The target is the iron-sulfur cluster assembly protein CyaY from Pseudomonadota.

Target sequence: MDDSEFNALAEQALARIDAALEACDADLDFELAPGGVLEIEFADRSKIIVNRHSIAKEIWVAARAGGFHFRWDGASWRDTRDNAELMEKLSTLASQQAGEAIVLR

Starting nanobody sequence: ELQLVESGGGLVQAGGSLTVSCAASGRTDIFNGMGWSRQAPGKERELVAGISNDGRTNYADSVKGRFTISRDNAKNTLYLQMNSLKPEDTAMYYCAAGYFDLEPPGLSGFIEYWGQGTQVTVSG

Co-folded model of the target and the binder:
């Protein structure tokens, strides 16, 4: 995967996450900051950070539960440790920090 | 809110050891970890060590094997033990709290809070 292909796929992933957050009625604030960093803030002031690691060709997610890395497998973004799908993992992490069920599709 | 106060910096000979401390007052439970950054004269600030809430650690390659991060949760205090110090370790050392990615290959973080820093000077 070259840099151009990675950037296109990563931008699609961030846009999908942004759209899912827009559609979600949970009490949370989010912002796509300069440099393409997505910050999600919960009512308790905890955050989830979604960013790109261009050299590694990964999306990384930092949450209260820890740091997570995702790679493109040709069809989806997969957690490098447990193979969970990106939106599914984000839903789990967001639910934990919100204290309520959050589904990001 | 969170306040971070570093102490223990000073002048040390090359090859020597020094421990710096960070007293945290306030809320740390919304973050996933704490860590240490440093800024040498004329250089950008860099993360050198991180520790997760569950005690996992990682280090920058430049300090791996020489530096040890630890945390005393009862005292809400973070430590950095620095051994085999080199002149290039001369820097202002900052305590940090925020969202760390401690998974290999690297050490990175989105830092929410910094301390004022403590100066470490290594003479050769």
């Amino acid at each position: 995967m070259d840099d151009s292909e990675f950037n296109a796929l990563a931008e699609q992933a961030l846009a999908r996450i942004d759209a899912a957050l827009e559609a979600c009625d949970a009490d949370l604030d989010f912002e796509l900051a300069p440099g393409g960093v997505l910050e999600i803030e919960f009512a308790d002031r905890s955050k989830i950070i979604v960013n790109r690691h261009s050299i590694a060709k990964e999306i990384w997610v930092a949450a209260r539960a820890g740091g997570f890395h995702f790679r493109w497998d040709g069809a989806s973004w997969r957690d490098t440790r447990d193979n969970a799908e990106l939106m599914e993992k984000l839903s789990t992490l967001a639910s934990q920090q919100a204290g309520e069920a959050i589904v990001l599709r | 809110e969170l306040q971070l106060v570093e102490s223990g910096g000073g002048l040390v000979q090359a090859g020597g050891s020094l421990t710096v401390s960070c007293a945290a007052s306030g809320r740390t439970d919304i973050f996933n970890g704490m860590g240490w950054s440093r800024q040498a004269p004329g250089k950008e600030r860099e993360l050198v060590a991180g520790i997760s809430n569950d005690g996992r650690t990682n280090y920058a390659d430049s300090v791996k094997g020489r530096f040890t991060i630890s945390r005393d949760n009862a005292k809400n205090t973070l430590y950095l033990q620095m051994n085999s110090l080199k002149p290039e370790d001369t820097a202002m050392y900052y305590c940090a709290a925020g969202y760390f990615d401690l998974e290999p290959p690297g050490l990175s973080g989105f830092i929410e809070y910094w301390g004022q820093g403590t100066q470490v000077t290594v003479s050769g």

All structures and outcomes here are computed, and none has been tested by experiment.

## Candidate 1: S108G and F110H

With S108G and F110H, both in CDR3, predicted affinity is essentially unchanged, so the starting design remains the running best. His110 keeps the phenylalanine's contacts with target Glu39 and Ile49 and adds a hydrogen bond to Glu39. Gly108 gives up a faint contact with target Trp60. The mutations may each be neutral, or they may cancel.

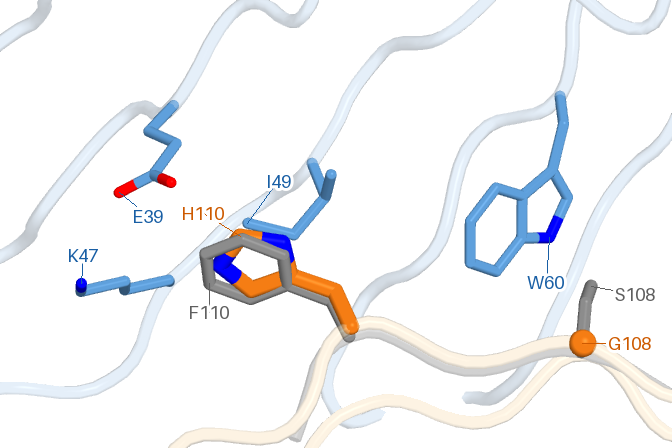
F110H and S108G, with old side chains in gray, new ones in orange and target Glu39, Ile49 and Trp60 in blue. Each close-up shows one of several predicted models, with close polar atoms joined by dashes; the text counts only contacts that most of the models share.

## Candidate 2: I30T and E103I

Pairing I30T in CDR1 with E103I in CDR3 lowers predicted affinity. The smaller Thr30 still touches target Ser46 but no longer Arg45. Ile103 lies against target Gly67, His69 and Arg81, but cannot form the glutamate's salt bridge to Arg81. The added packing apparently does not make up for these losses.

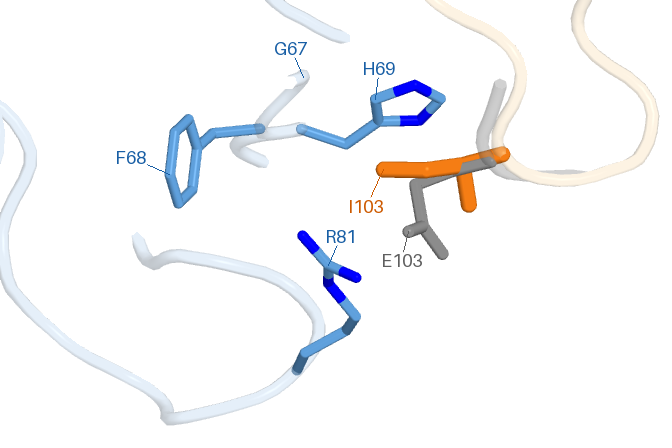
E103I beside target Gly67, His69 and Arg81.

## Candidate 3: D101N and F110H

The CDR3 mutations D101N and F110H give higher predicted affinity, and this candidate becomes the running best. Asn101 keeps the hydrogen bond to target His69 and adds one to the backbone of target Val61, plausibly because an amide can donate a hydrogen bond where a carboxylate cannot. His110 again bonds to target Glu39. Since F110H brings no net gain in candidate 1, D101N is the likelier contributor, though neither is tested alone.

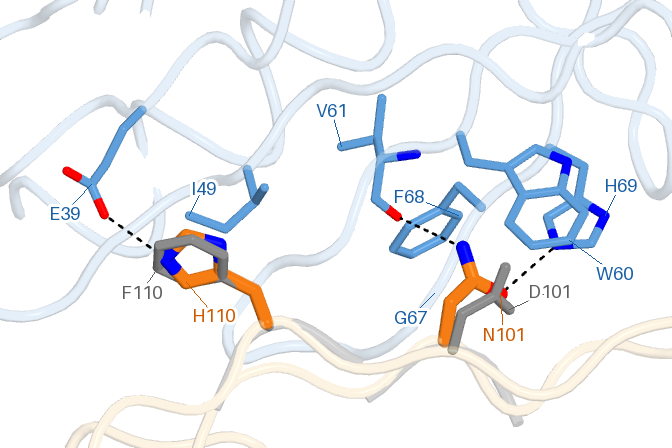
D101N and F110H among target Glu39, Ile49, Trp60, Val61 and His69.

## Candidate 4: N32H and P104N

Predicted affinity is much lower with N32H in CDR1 and P104N in CDR3. The binder's Asn32 hydrogen-bonds to the backbone of target Ala63, whereas His32 only rests against target Gly66. Position 104 loses a marginal contact with target His69. Binder Asn101 also loses its bond to target Val61, which suggests that the disturbance spreads beyond the mutated sites.

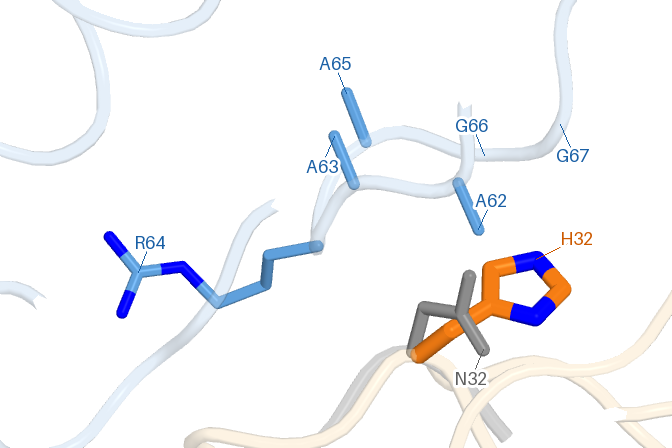
N32H along the target stretch from Ala62 to Gly67.

## Candidate 5: N32W and N101I

N32W and N101I together make predicted affinity far lower. Both asparagines bond to the target's backbone, at Ala63 and Val61 respectively. The candidate cannot be placed reliably on the target, so its new contacts are unknown. Tryptophan may be too bulky, and an isoleucine side chain cannot form hydrogen bonds.

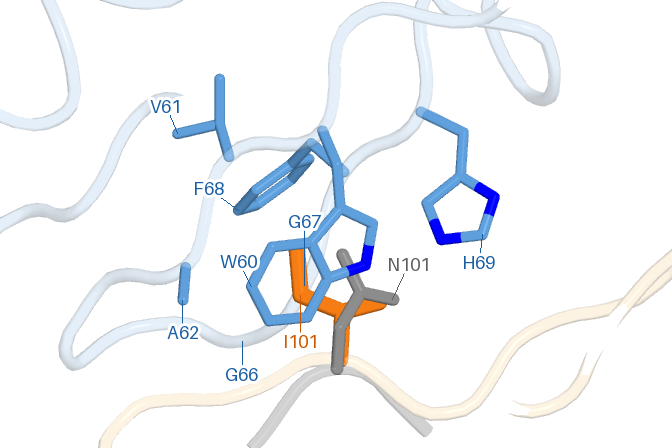
N101I with target Trp60, Val61, Gly67 and His69.

## Candidate 6: N32M and E112Y

Combining N32M with E112Y in CDR3 sharply lowers predicted affinity. Met32 touches target Gly66 but lacks the bond to Ala63. Tyr112 gains a hydrogen bond to target Glu39 at the cost of the salt bridge to target Lys47. The binder also settles in a different position, and its Asn101 lets go of target Val61. A new hydrogen bond has to be weighed against everything that disappears with it.

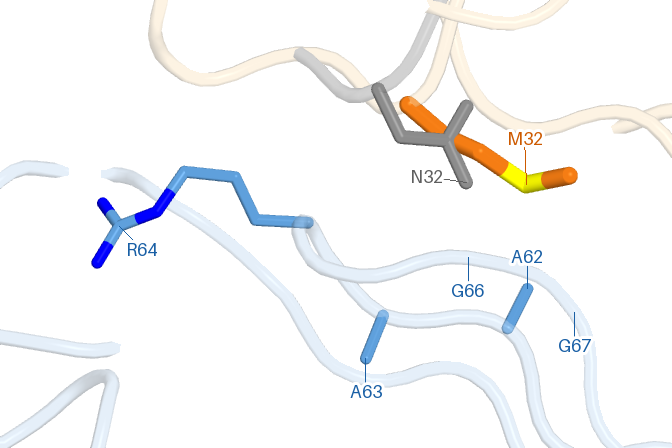
N32M near target Ala63, Arg64 and Gly66.

## Candidate 7: R27E and S108T

R27E in CDR1 and S108T leave predicted affinity about level, and neither is kept. Binder Arg27 only grazes target Asp44, and Glu27 makes no lasting contact, which may be why a charge reversal is tolerated. Thr108 sits against target Trp60 much as the serine does.

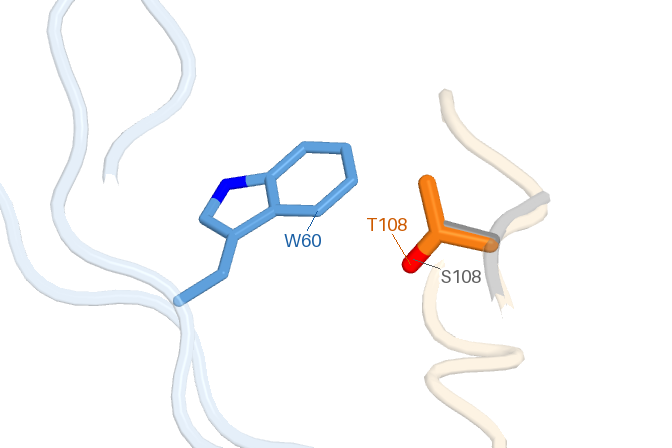
S108T next to target Trp60.

## Candidate 8: H110N and E112F

With H110N and E112F, predicted affinity is much lower. Asn110 still touches target Ile49 and Phe112 still touches target Lys47, but the hydrogen bond to target Glu39 and the salt bridge to Lys47 are gone. These charged strand residues seem to need suitable polar partners as well as packing.

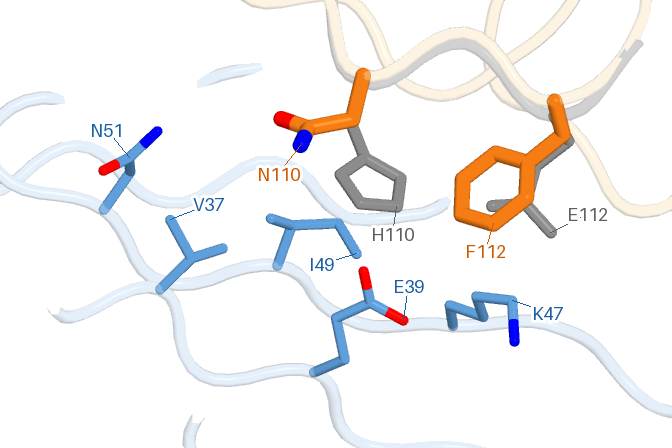
H110N and E112F facing target Glu39, Lys47 and Ile49.

## Candidate 9: R27Y and N32S

The pair R27Y and N32S lowers predicted affinity. Tyr27 finds no stable partner. Ser32 stays against target Arg64 but misses the Ala63 backbone, perhaps because it is too short, and binder Asn101 loses its bond to target Val61. Being small and polar does not appear to be enough at position 32.

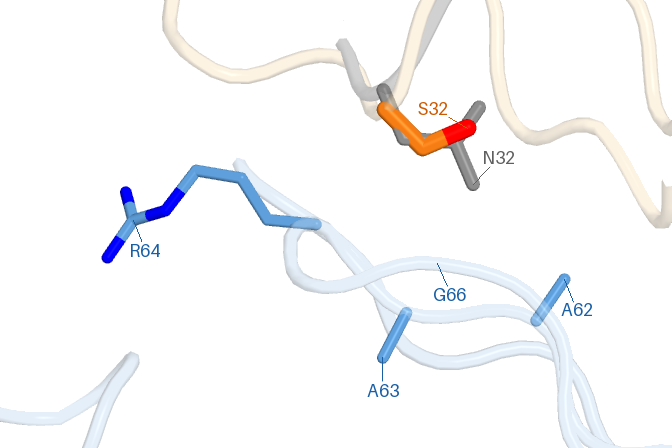
N32S with target Ala63, Arg64 and Gly66.

## Candidate 10: Y99L and F100E

Predicted affinity falls steeply with Y99L and F100E, neighbors in CDR3. In the running best, Tyr99 lies across target Ser46, Lys47 and Ile49 and bonds to the Lys47 backbone, while Phe100 only brushes the target. No dependable arrangement emerges for the candidate. Losing the tyrosine's ring and hydroxyl is a plausible cause, though the new charge at position 100 could also matter.

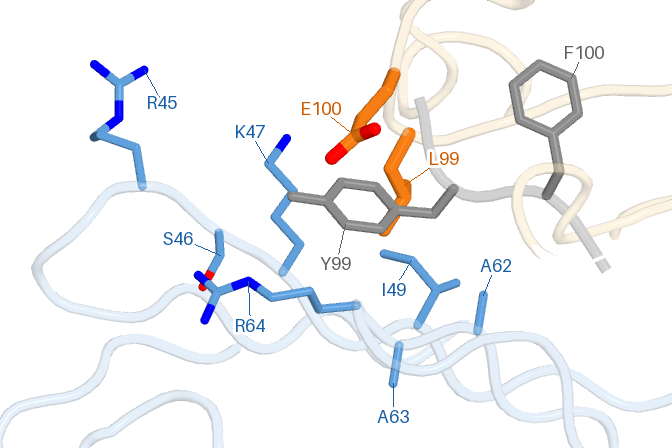
Y99L and F100E by target Ser46, Lys47, Ile49 and Ala62.

## Candidate 11: R27K and F31Y

The CDR1 mutations R27K and F31Y make no appreciable difference to predicted affinity, and the running best stands. Lys27 has no persistent contact, and Tyr31 skims target Arg64 as the phenylalanine does. Conservative changes at the rim of an interface often have little effect.

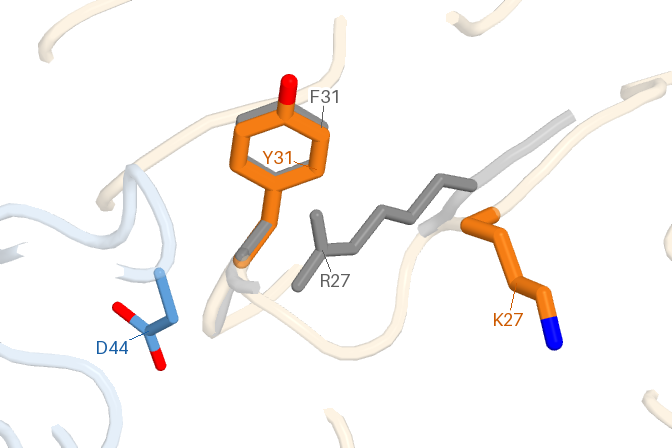
F31Y and R27K, shown with target Asp44.

## Candidate 12: I30M and N32F

I30M with N32F yields far lower predicted affinity. The mutations replace the isoleucine that rests on target Arg45 and Ser46 and the amide that bonds to target Ala63. The modelled complex is too uncertain to reveal new contacts, but the result matches those of other candidates with a large residue at position 32.

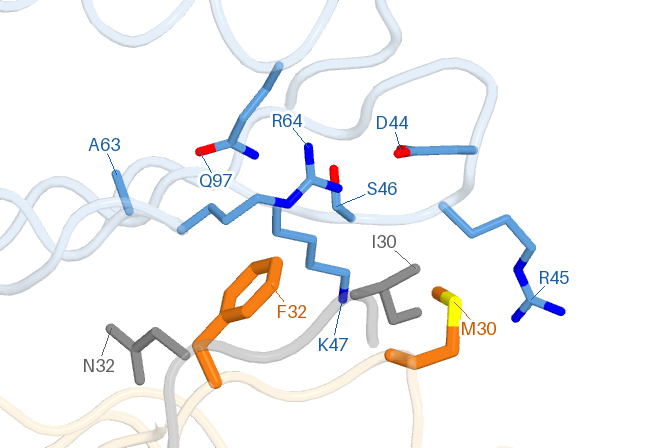
N32F and I30M near target Arg45, Ser46, Ala63 and Arg64.

## Candidate 13: R27I and S108R

Predicted affinity is higher with R27I and S108R, and both join the running best. Arg108 retains the contact with target Trp60 and is long enough to hydrogen-bond to the backbone of target Arg52. Ile27 loses the faint contact with target Asp44 and gains nothing steady. The contacts therefore point to Arg108, although the two mutations are not separated.

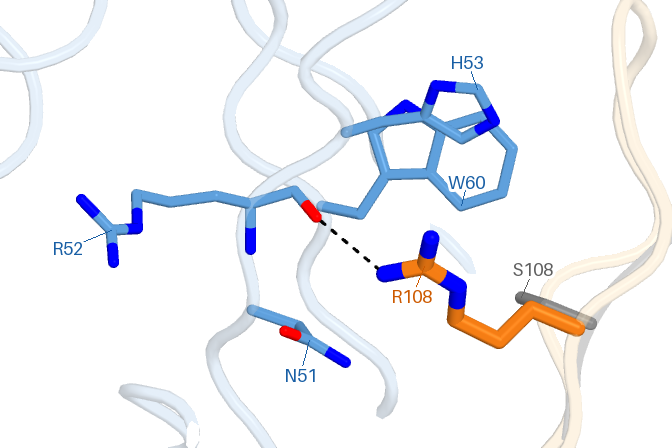
S108R alongside target Asn51, Arg52, His53 and Trp60.

## Candidate 14: I30H and Y99Q

Introducing I30H and Y99Q makes predicted affinity much lower. Binder Ile30 and Tyr99 ordinarily cover target Arg45, Ser46, Lys47 and Ile49, and where their replacements sit cannot be established. Glutamine can form hydrogen bonds but lacks the tyrosine's broad ring, so poorer packing along this strand is a reasonable guess.

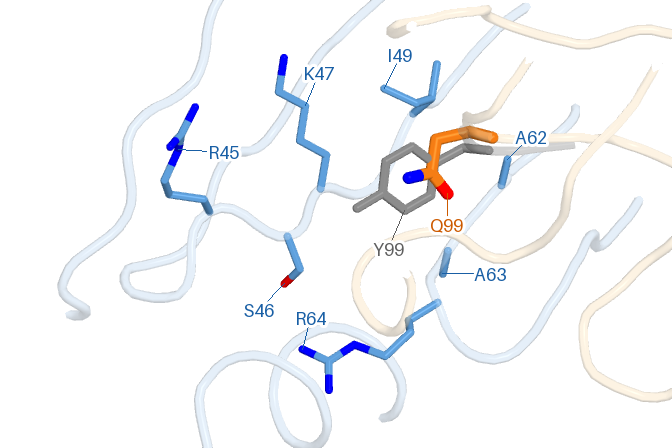
Y99Q, overlaid on the earlier design's pose, with target Ser46, Lys47, Ile49 and Ala63.

## Candidate 15: P105M and R108V

P105M and R108V, both in CDR3, lower predicted affinity. Val108 still meets target Trp60 but cannot supply the bond to the Arg52 backbone. Met105 trades the proline's contact with Trp60 for a glancing one with target Ala56. Binder Asn101 also loses its bond to target Val61, possibly because the loop is looser without proline.

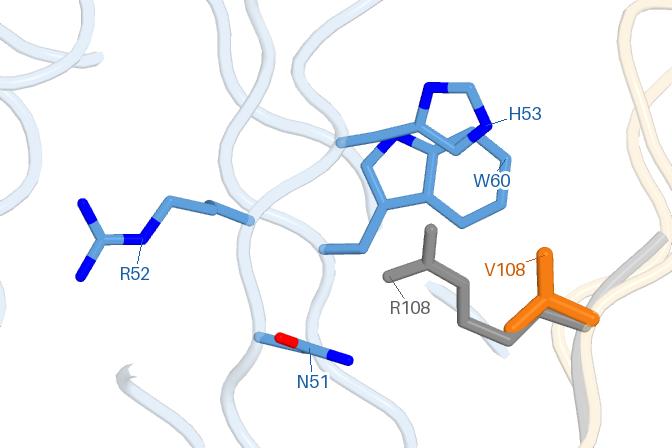
R108V beside target Arg52 and Trp60.

## Candidate 16: N32L and E103G

With N32L and E103G, predicted affinity is far lower. Leucine is close to asparagine in size but has no amide to offer target Ala63, and glycine removes the salt bridge to target Arg81. Either loss could be responsible, and the prediction gives no trustworthy geometry to help decide.

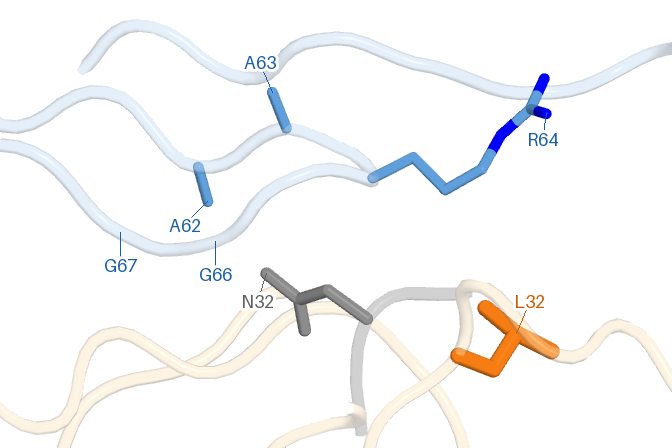
N32L, superimposed on the earlier design's pose, with target Ala63, Arg64 and Gly66.

## Candidate 17: N101D and E103D

The reversion N101D, combined with E103D, gives lower predicted affinity. Asp101 hydrogen-bonds to target Trp60 and His69 but drops the asparagine's bonds to the Val61 and Phe68 backbone. Asp103 preserves the salt bridge to target Arg81 while losing touch with His69, and binder Arg108 loses its bond to target Arg52. As in candidate 3, the comparison suggests that an amide suits position 101.

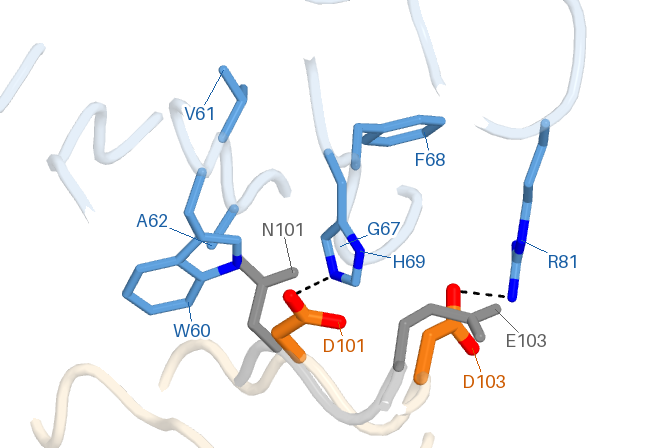
N101D and E103D among target Trp60, Val61, Phe68, His69 and Arg81.

## Candidate 18: I30H and H110K

Predicted affinity drops a long way with I30H and H110K. They replace the residue lying on target Arg45 and Ser46 and the histidine bonded to target Glu39. Lysine could in principle pair with Glu39, but the binder's placement is too doubtful to show whether it does or which mutation costs more.

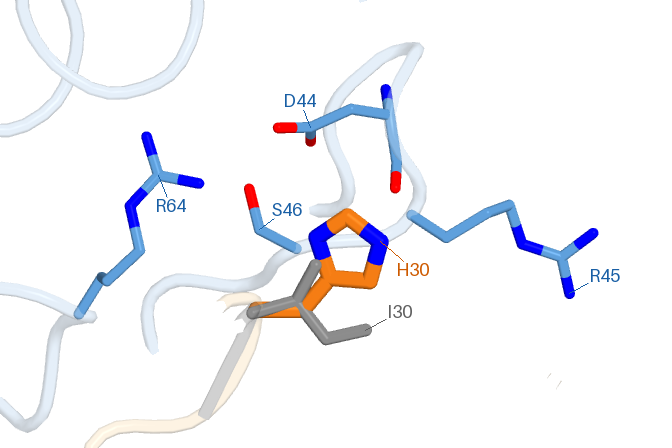
I30H near target Asp44, Arg45, Ser46 and Arg64.

## Candidate 19: N53D and R56Y

The CDR2 mutations N53D and R56Y raise predicted affinity and are carried into the running best. Binder Arg56 holds a positive charge close to target Arg81, whereas Tyr56 forms a hydrogen bond with it. Exchanging repulsion for attraction is the likeliest explanation. Position 53 has no stable target contact before or after, though an indirect effect remains possible. Binder Tyr99 also gains contact with target Ala62.

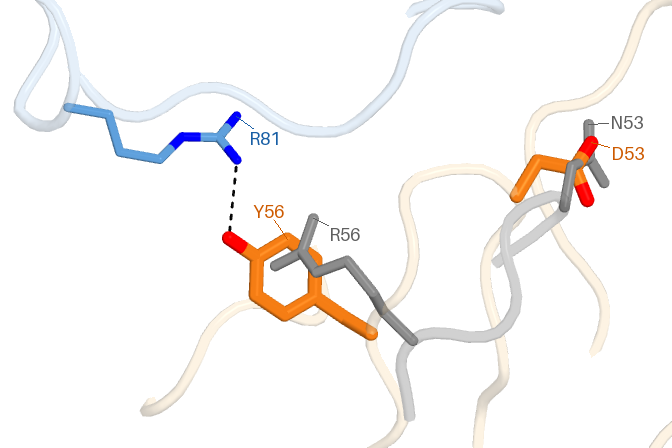
R56Y and N53D, shown with target Arg81.

## The final design

The best design overall is candidate 19, which carries R27I, N53D, R56Y, D101N, S108R and F110H. Its predicted affinity is much higher than that of the starting design, and its interface is modelled with confidence.

Final sequence: ELQLVESGGGLVQAGGSLTVSCAASGITDIFNGMGWSRQAPGKERELVAGISDDGYTNYADSVKGRFTISRDNAKNTLYLQMNSLKPEDTAMYYCAAGYFNLEPPGLRGHIEYWGQGTQVTVSG

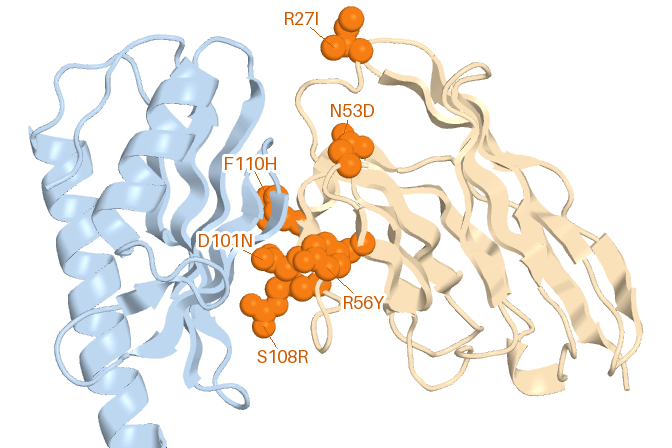
The whole final complex, with the target in pale blue, the binder in pale orange and side chains that differ from the start as orange spheres.

## What CyaY wants from a binder

The predictions favor side chains that hydrogen-bond to the target's exposed backbone: binder Asn32 to Ala63, Tyr99 to Lys47, Asn101 to Val61 and Arg108 to Arg52. Binder Asp54, which is never varied, also bonds to the backbone of target Gly67 in the final design. Packing accompanies these bonds, with the branched Ile30 on target Arg45 and Ser46, the aromatic Tyr99 over target Ile49 and its neighbors, and Asn101 and Arg108 against target Trp60.

They also favor complementary partners for the target's charges. That means glutamates at binder positions 103 and 112 for target Arg81 and Lys47, histidine at 110 for target Glu39, and a neutral hydrogen-bonding residue such as tyrosine at 56, where a positive charge would face Arg81.

Because the mutations come in pairs, these single-position preferences remain inferences. Binder position 27 appears to accept varied chemistry, but every candidate that replaces Ile30, Asn32, Tyr99, Glu103 or Glu112 has lower predicted affinity. The predictions argue most strongly against putting a bulky or nonpolar residue at 32, removing the tyrosine at 99, or trading the charge at 112 for an aromatic ring.